Binder design against a phage tail protein

The target is a phage tail protein, or possibly one domain of it.

Target sequence: MSWTQDDVKRLKVAIASGQLSVRHGDRQVTYQSVEAMLTALDRMESELAAAAPARKPATRRYRFTTLRGF

Starting binder: HHHRRRRRRRRRRFRRLFRAMVEELRRASPREYDRIERKYKRKFRRIVDKEEIMEMITVFVRAFLDYRSGGISRRILKALVRIKVDVIEDILDQ

The predicted pose of the binder on its target:
């Protein structure tokens, strides 16, 4: 299954909203848990990074460095 | 020019407020979480009055309570913080 940036966005929004069900393309996917959603998100982002020219997400990593350090 | 500056200022205000909420939740007893949630929702509404964002704040406070109660790990909470910030900032940039 090929993932898109839209799939990543939809999954992030579902996680942020406390929902376990996400629409990916023409399918509705229901995850077992937030842990499963985080695993799927990591997999999607890794696959998209491997398919694209060098990504530089540094801006996102630095926005809340203090919060990430708790 | 002016639109970019306003969005940047709004993101900074949001980040500062979110950090303050996290610090207050970290130090508070679980009994105080409903009060802290109401307090910070009122403050967030001054930055952006979108019910979608208010619901995300509620979900976050519930996740922090789960973390304090041992229901989710610190690693999971950190991932949820990163994701919620990313989603809300994307909304603010629209």
């Amino acid at each position: 299954m090929s993932w898109t940036q839209d799939d990543v966005k939809r999954l992030k929004v579902a996680i942020a909203s406390g929902q376990l069900s996400v629409r990916h393309g023409d399918r509705q996917v229901t995850y077992q848990s937030v842990e499963a959603m985080l695993t799927a998100l990591d997999r999607m982002e890794s696959e998209l990074a491997a398919a694209a020219p060098a990504r530089k997400p540094a801006t996102r990593r630095y926005r809340f460095t203090t919060l990430r350090g708790f | 020019h002016h639109h970019r500056r306003r969005r940047r200022r709004r993101r900074r205000r949001f980040r500062r407020l979110f950090r303050a909420m996290v610090e207050e939740l970290r130090r508070a007893s679980p009994r105080e979480y409903d009060r802290i949630e109401r307090k910070y929702k009122r403050k967030f509404r001054r930055i952006v009055d979108k019910e979608e964002i208010m619901e995300m704040i509620t979900v976050f406070v519930r996740a922090f309570l789960d973390y304090r109660s041992g229901g989710i790990s610190r690693r999971i909470l950190k991932a949820l913080v990163r994701i919620k910030v990313d989603v809300i900032e994307d909304i603010l940039d629209q």

All structures here are modeled, so every effect on binding is a prediction and not a measurement.

1. Q: How does the binder respond to R to H at position 4, I to V at 83 and V to R at 85? A: The calculation favors this mutant, which becomes the parent. Binder V83 keeps the contacts with target K12 and I15 but loses L41, R85 gives up target F64, and position 4 has no steady contact either way. The pose shifts, and binder R74 and L77 leave target F70. These losses do not explain the gain.

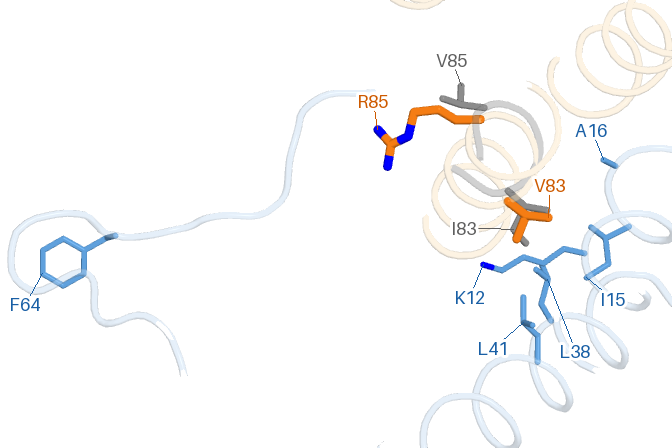
Positions 83 (I to V) and 85 (V to R) with target K12, I15, L41 and F64, showing old side chains in gray, new ones in orange and target residues in blue. Each close-up shows one of several predicted models, with close polar atoms joined by dashes; the text goes by what most predictions agree on, which may be fewer bonds.

2. Q: What about D to Q at position 86 with V to Y at 87? A: The pair is predicted to be severely damaging, and no reliable complex emerges. In the parent, D86 forms a salt bridge with target K12, while V87 rests against target K12, V13 and A16. Lost charge, added bulk or both could be responsible.

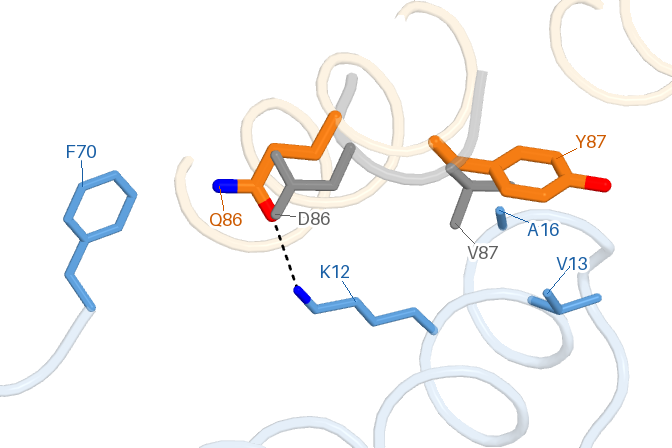
D to Q at 86 and V to Y at 87, with target K12, V13 and A16.

3. Q: What follows from R to K at position 75, K to F at 78 and D to N at 86? A: This mutant badly underperforms in silico, with its placement uncertain. Parent R75 pairs with target E35, and K78 only grazes target G69. Lysine keeps the charge at 75, whereas asparagine removes it at 86, making the lost bridge to target K12 a suspect.

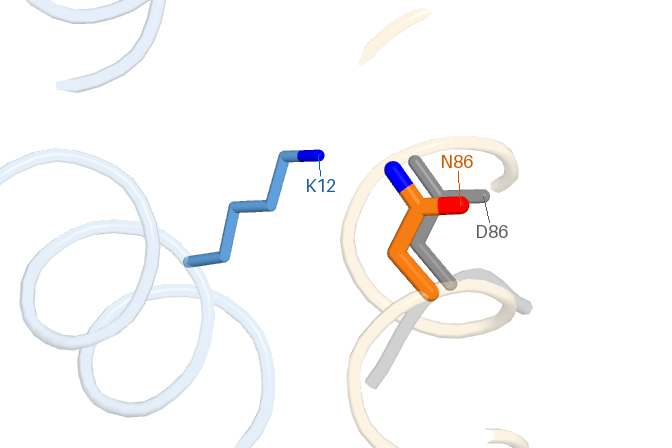
D to N at 86 with target K12, laid onto the parent's pose.

4. Q: How does R to Q at position 26 fare alongside M to F at 56 and L to M at 80? A: The calculation strongly disfavors the set and cannot settle on a binding mode. Parent M56 touches target A16, L80 lies against target L38, and R26 has no stable partner. The responsible replacement cannot be picked out.

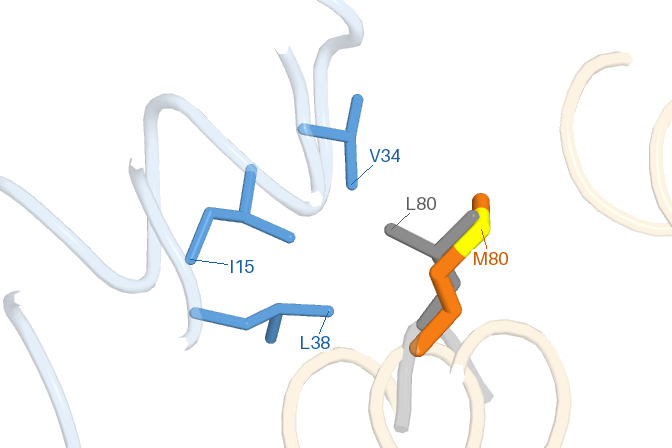
L to M at 80, with target I15, V34 and L38.

5. Q: And L to M at position 80 alone? A: It is predicted to be tolerated, with no real gain, so the parent stays. The flexible methionine trades target L38 for V34, one hydrophobic partner for another. The previous result therefore probably involves position 26 or 56.

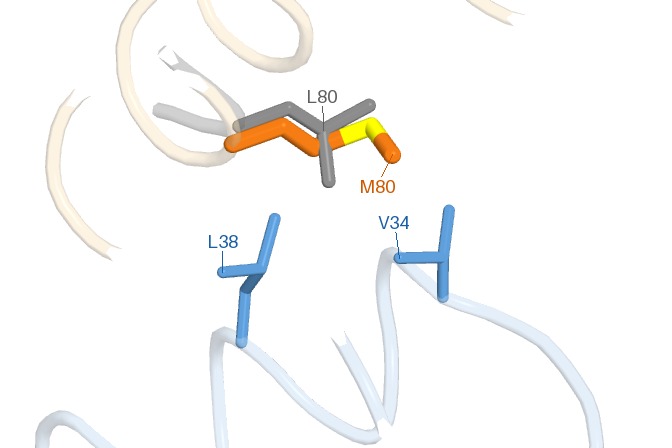
L to M at 80 with target V34 and L38, the parent laid onto the new pose.

6. Q: What comes of K to M at position 78 and D to E at 86? A: The mutant performs about level with the parent in silico and is not kept. M78 loses a marginal contact with target G69. E86 preserves the salt bridge to target K12, though it also comes near the like-charged target E45. Either acid seems workable here.

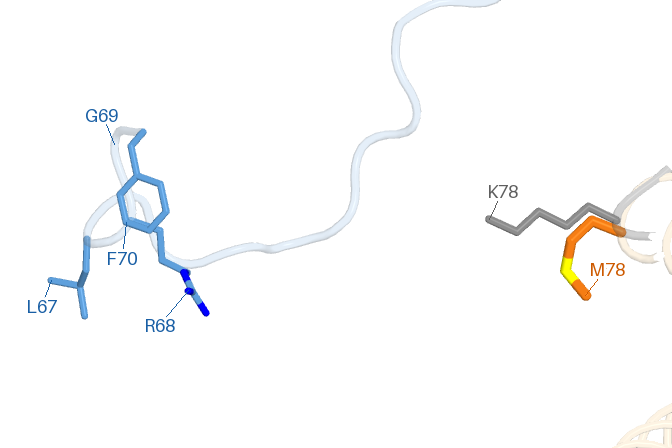
K to M at 78, with target L67, R68, G69 and F70.

7. Q: What happens with I to V at position 76 and L to A at 80? A: The calculation heavily disfavors them and finds no dependable pose. Parent I76 lies against target E35 and L38, and L80 also meets L38. Shortening both side chains plausibly strips too much hydrophobic cover from that leucine.

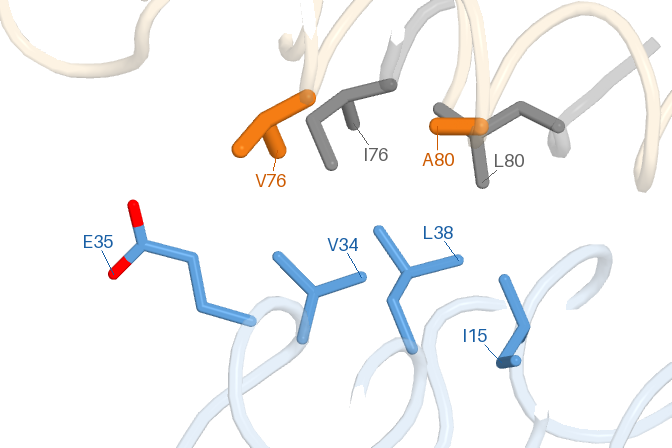
I to V at 76 and L to A at 80, with target V34, E35 and L38.

8. Q: How does V to R at position 83 do? A: It is predicted to be very damaging, leaving the binding mode unresolved. Binder V83 nestles against target K12 and I15. A long, positive arginine probably suits neither the lysine's charge nor the isoleucine's nonpolar surface.

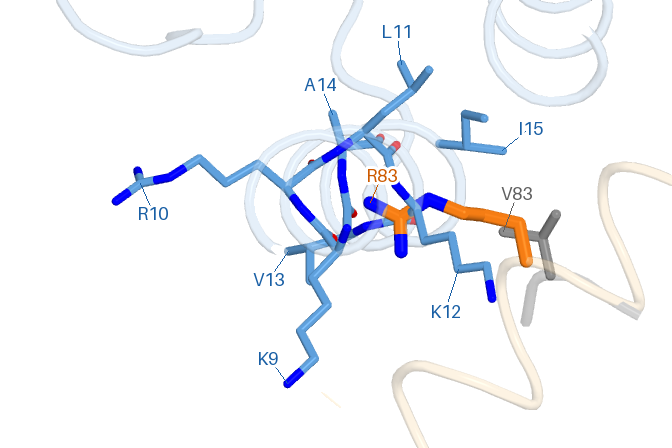
V to R at 83 with target K12, I15 and their neighbors, laid onto the parent's pose.

9. Q: What of V to A at position 22, R to Y at 26 and V to G at 83? A: The mutant falls far below the parent in silico, without a credible complex. Only V83 has steady target contacts in the parent. Glycine removes the side chain that meets target K12 and I15 and may loosen the helix, although the other replacements could contribute.

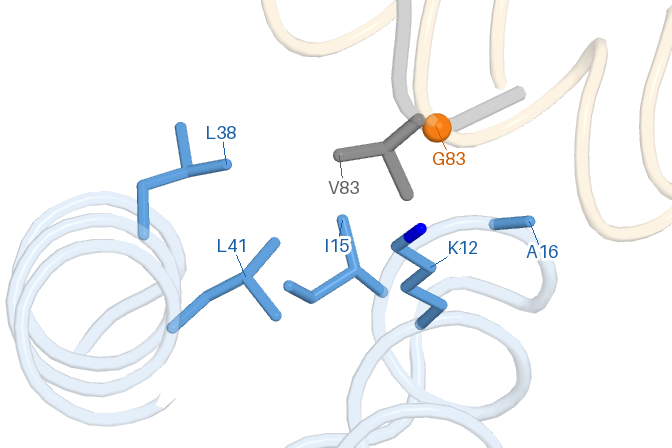
V to G at 83 with target K12, I15 and L41, laid onto the parent's pose.

10. Q: Where does R to W at position 26 with V to I at 87 lead? A: The calculation sharply disfavors the pair and cannot place the binder reliably. Parent V87 fits against target K12, V13 and A16, where even one extra carbon might crowd. Position 26 has no steady target contact, but its tryptophan cannot be ruled out.

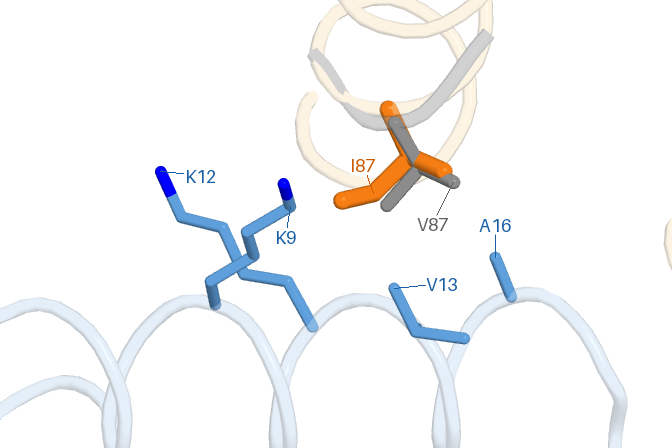
V to I at 87, with target K9, K12, V13 and A16.

11. Q: What is the effect of A to M at position 79? A: It underperforms in silico, though the binder still docks. Both residues touch target L38, so the longer side chain gains no new partner. Alanine may simply fit the space better.

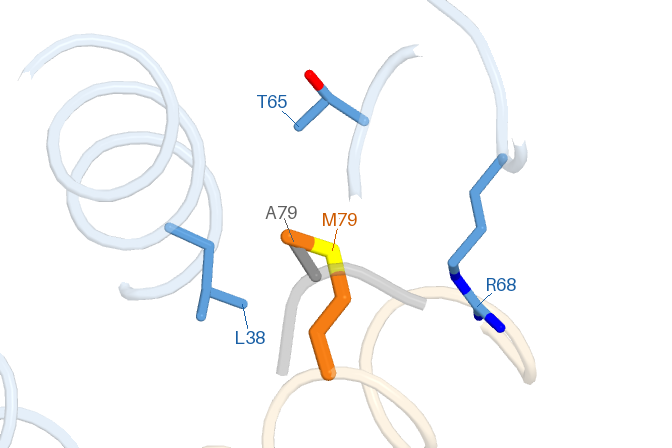
A to M at 79, with target L38, T65 and R68.

12. Q: How about E to I at position 55 with M to Y at 56? A: The pair is predicted to be advantageous and gives the new parent. The pose shifts, I55 meets target S17 where glutamate had no steady partner, and Y56 extends from target A16 to S17. Broader coverage of these small residues may help, but the credit cannot be divided.

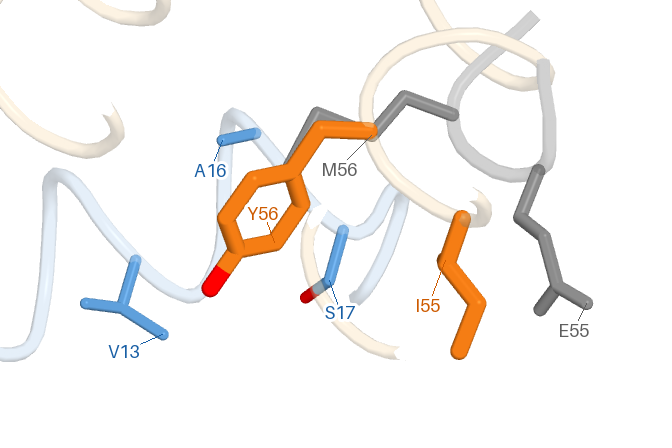
E to I at 55 and M to Y at 56, with target V13, A16 and S17.

13. Q: What does D to N at position 86 do by itself? A: The calculation strongly disfavors it, and the pose becomes unreliable. Asparagine is nearly the size of aspartate but cannot form a salt bridge with target K12. Together with the tolerated glutamate, this points to a need for negative charge.

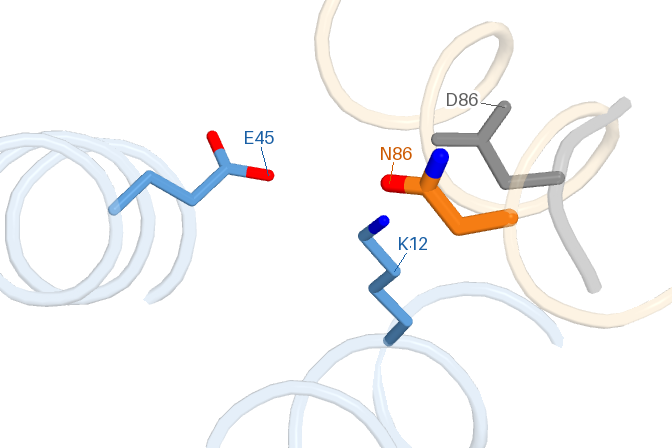
D to N at 86 with target K12 and E45, laid onto the parent's pose.

14. Q: How does K to T at position 84 compare? A: It outperforms the parent by a wide margin in silico and takes its place. The pose shifts, but neither the parent's lysine nor the threonine touches the target steadily, so the contacts do not explain the gain.

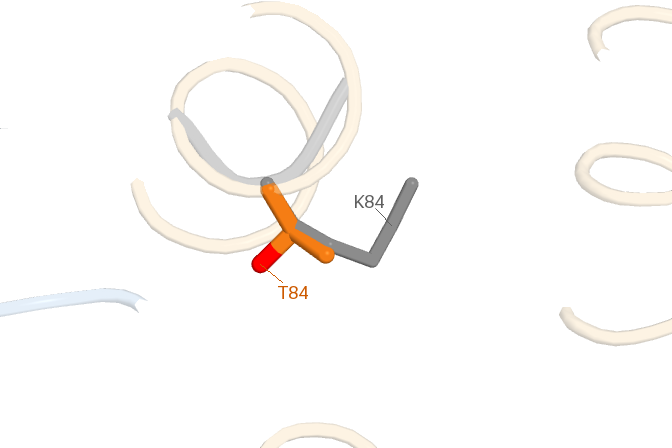
K to T at 84, with no target residue close enough to draw.

15. Q: What about A to Y at position 63? A: It is predicted to be highly damaging, with no trustworthy docking. Binder A63 has no steady target contact, so the interface offers no explanation. The large ring might disturb the binder's own helix packing.

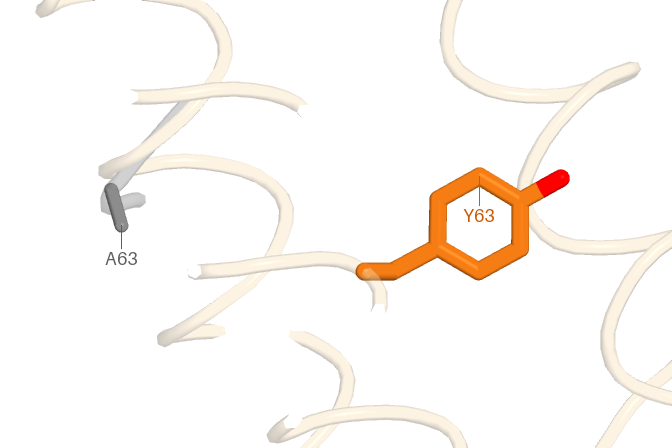
A to Y at 63, laid onto the parent's pose, with no target residue near enough to show.

16. Q: What results from V to A at position 59, A to Y at 63 and L to I at 80? A: The mutant greatly underperforms in silico, and its pose is in doubt. Parent V59 covers target A16, S17 and G18, and L80 meets target L38. Since the tyrosine is damaging alone, little can be inferred about the other replacements.

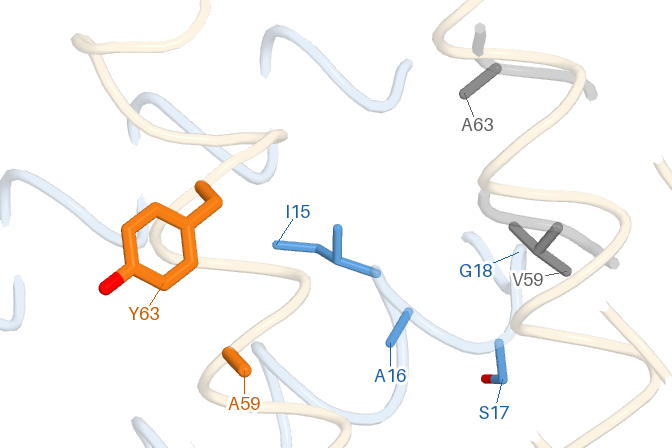
V to A at 59 and A to Y at 63 with target I15, A16, S17 and G18, laid onto the parent's pose.

17. Q: What happens with I to V at position 72 and R to E at 82? A: The calculation strongly disfavors this mutant. Loop position 72 just brushes target E35 either way. Parent R82 bridges to target D42 and E45 despite the nearby positive K12, while E82 has no steady contact, making charge reversal the likelier cause. Binder Y67 gains target V34, but V59 loses target A16 and G18, and I76 loses target L38.

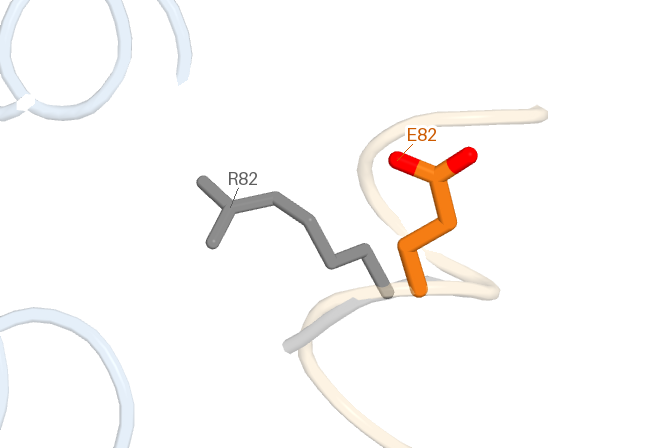
R to E at 82, the parent laid onto the new pose, with no target residue in drawing range.

The best design is mutant 14, which carries H4, I55, Y56, V83, T84 and R85. It has a confidently modeled interface and far outperforms the starting binder in silico.

Final binder: HHHHRRRRRRRRRFRRLFRAMVEELRRASPREYDRIERKYKRKFRRIVDKEEIMIYITVFVRAFLDYRSGGISRRILKALVRVTRDVIEDILDQ

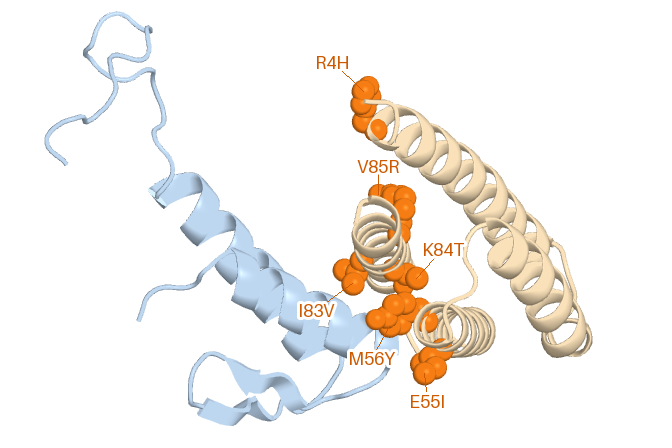
The final complex, with the target pale blue, the binder pale orange and side chains that differ from the start as orange spheres.

The predictions favor a binder whose fourth helix combines compact hydrophobic residues with matched charges. V83 and V87 cover target K12, V13, I15 and A16, while I76, a small A79 and leucine or methionine at 80 cover the patch around target L38. An acid at 86 pairs with target K12, and R82 pairs with target D42 and E45. From the third helix, Y56 and V59 cover target A16 to G18. Threonine is preferred to lysine at 84, for reasons the contacts do not reveal.

The calculations argue against a neutral amide at 86, arginine at 83, methionine at 79 and tyrosine at 63. With less certainty, because these came in combinations, they also disfavor an acid at 82, glycine at 83, larger residues at 87 and shortening 76 and 80 together.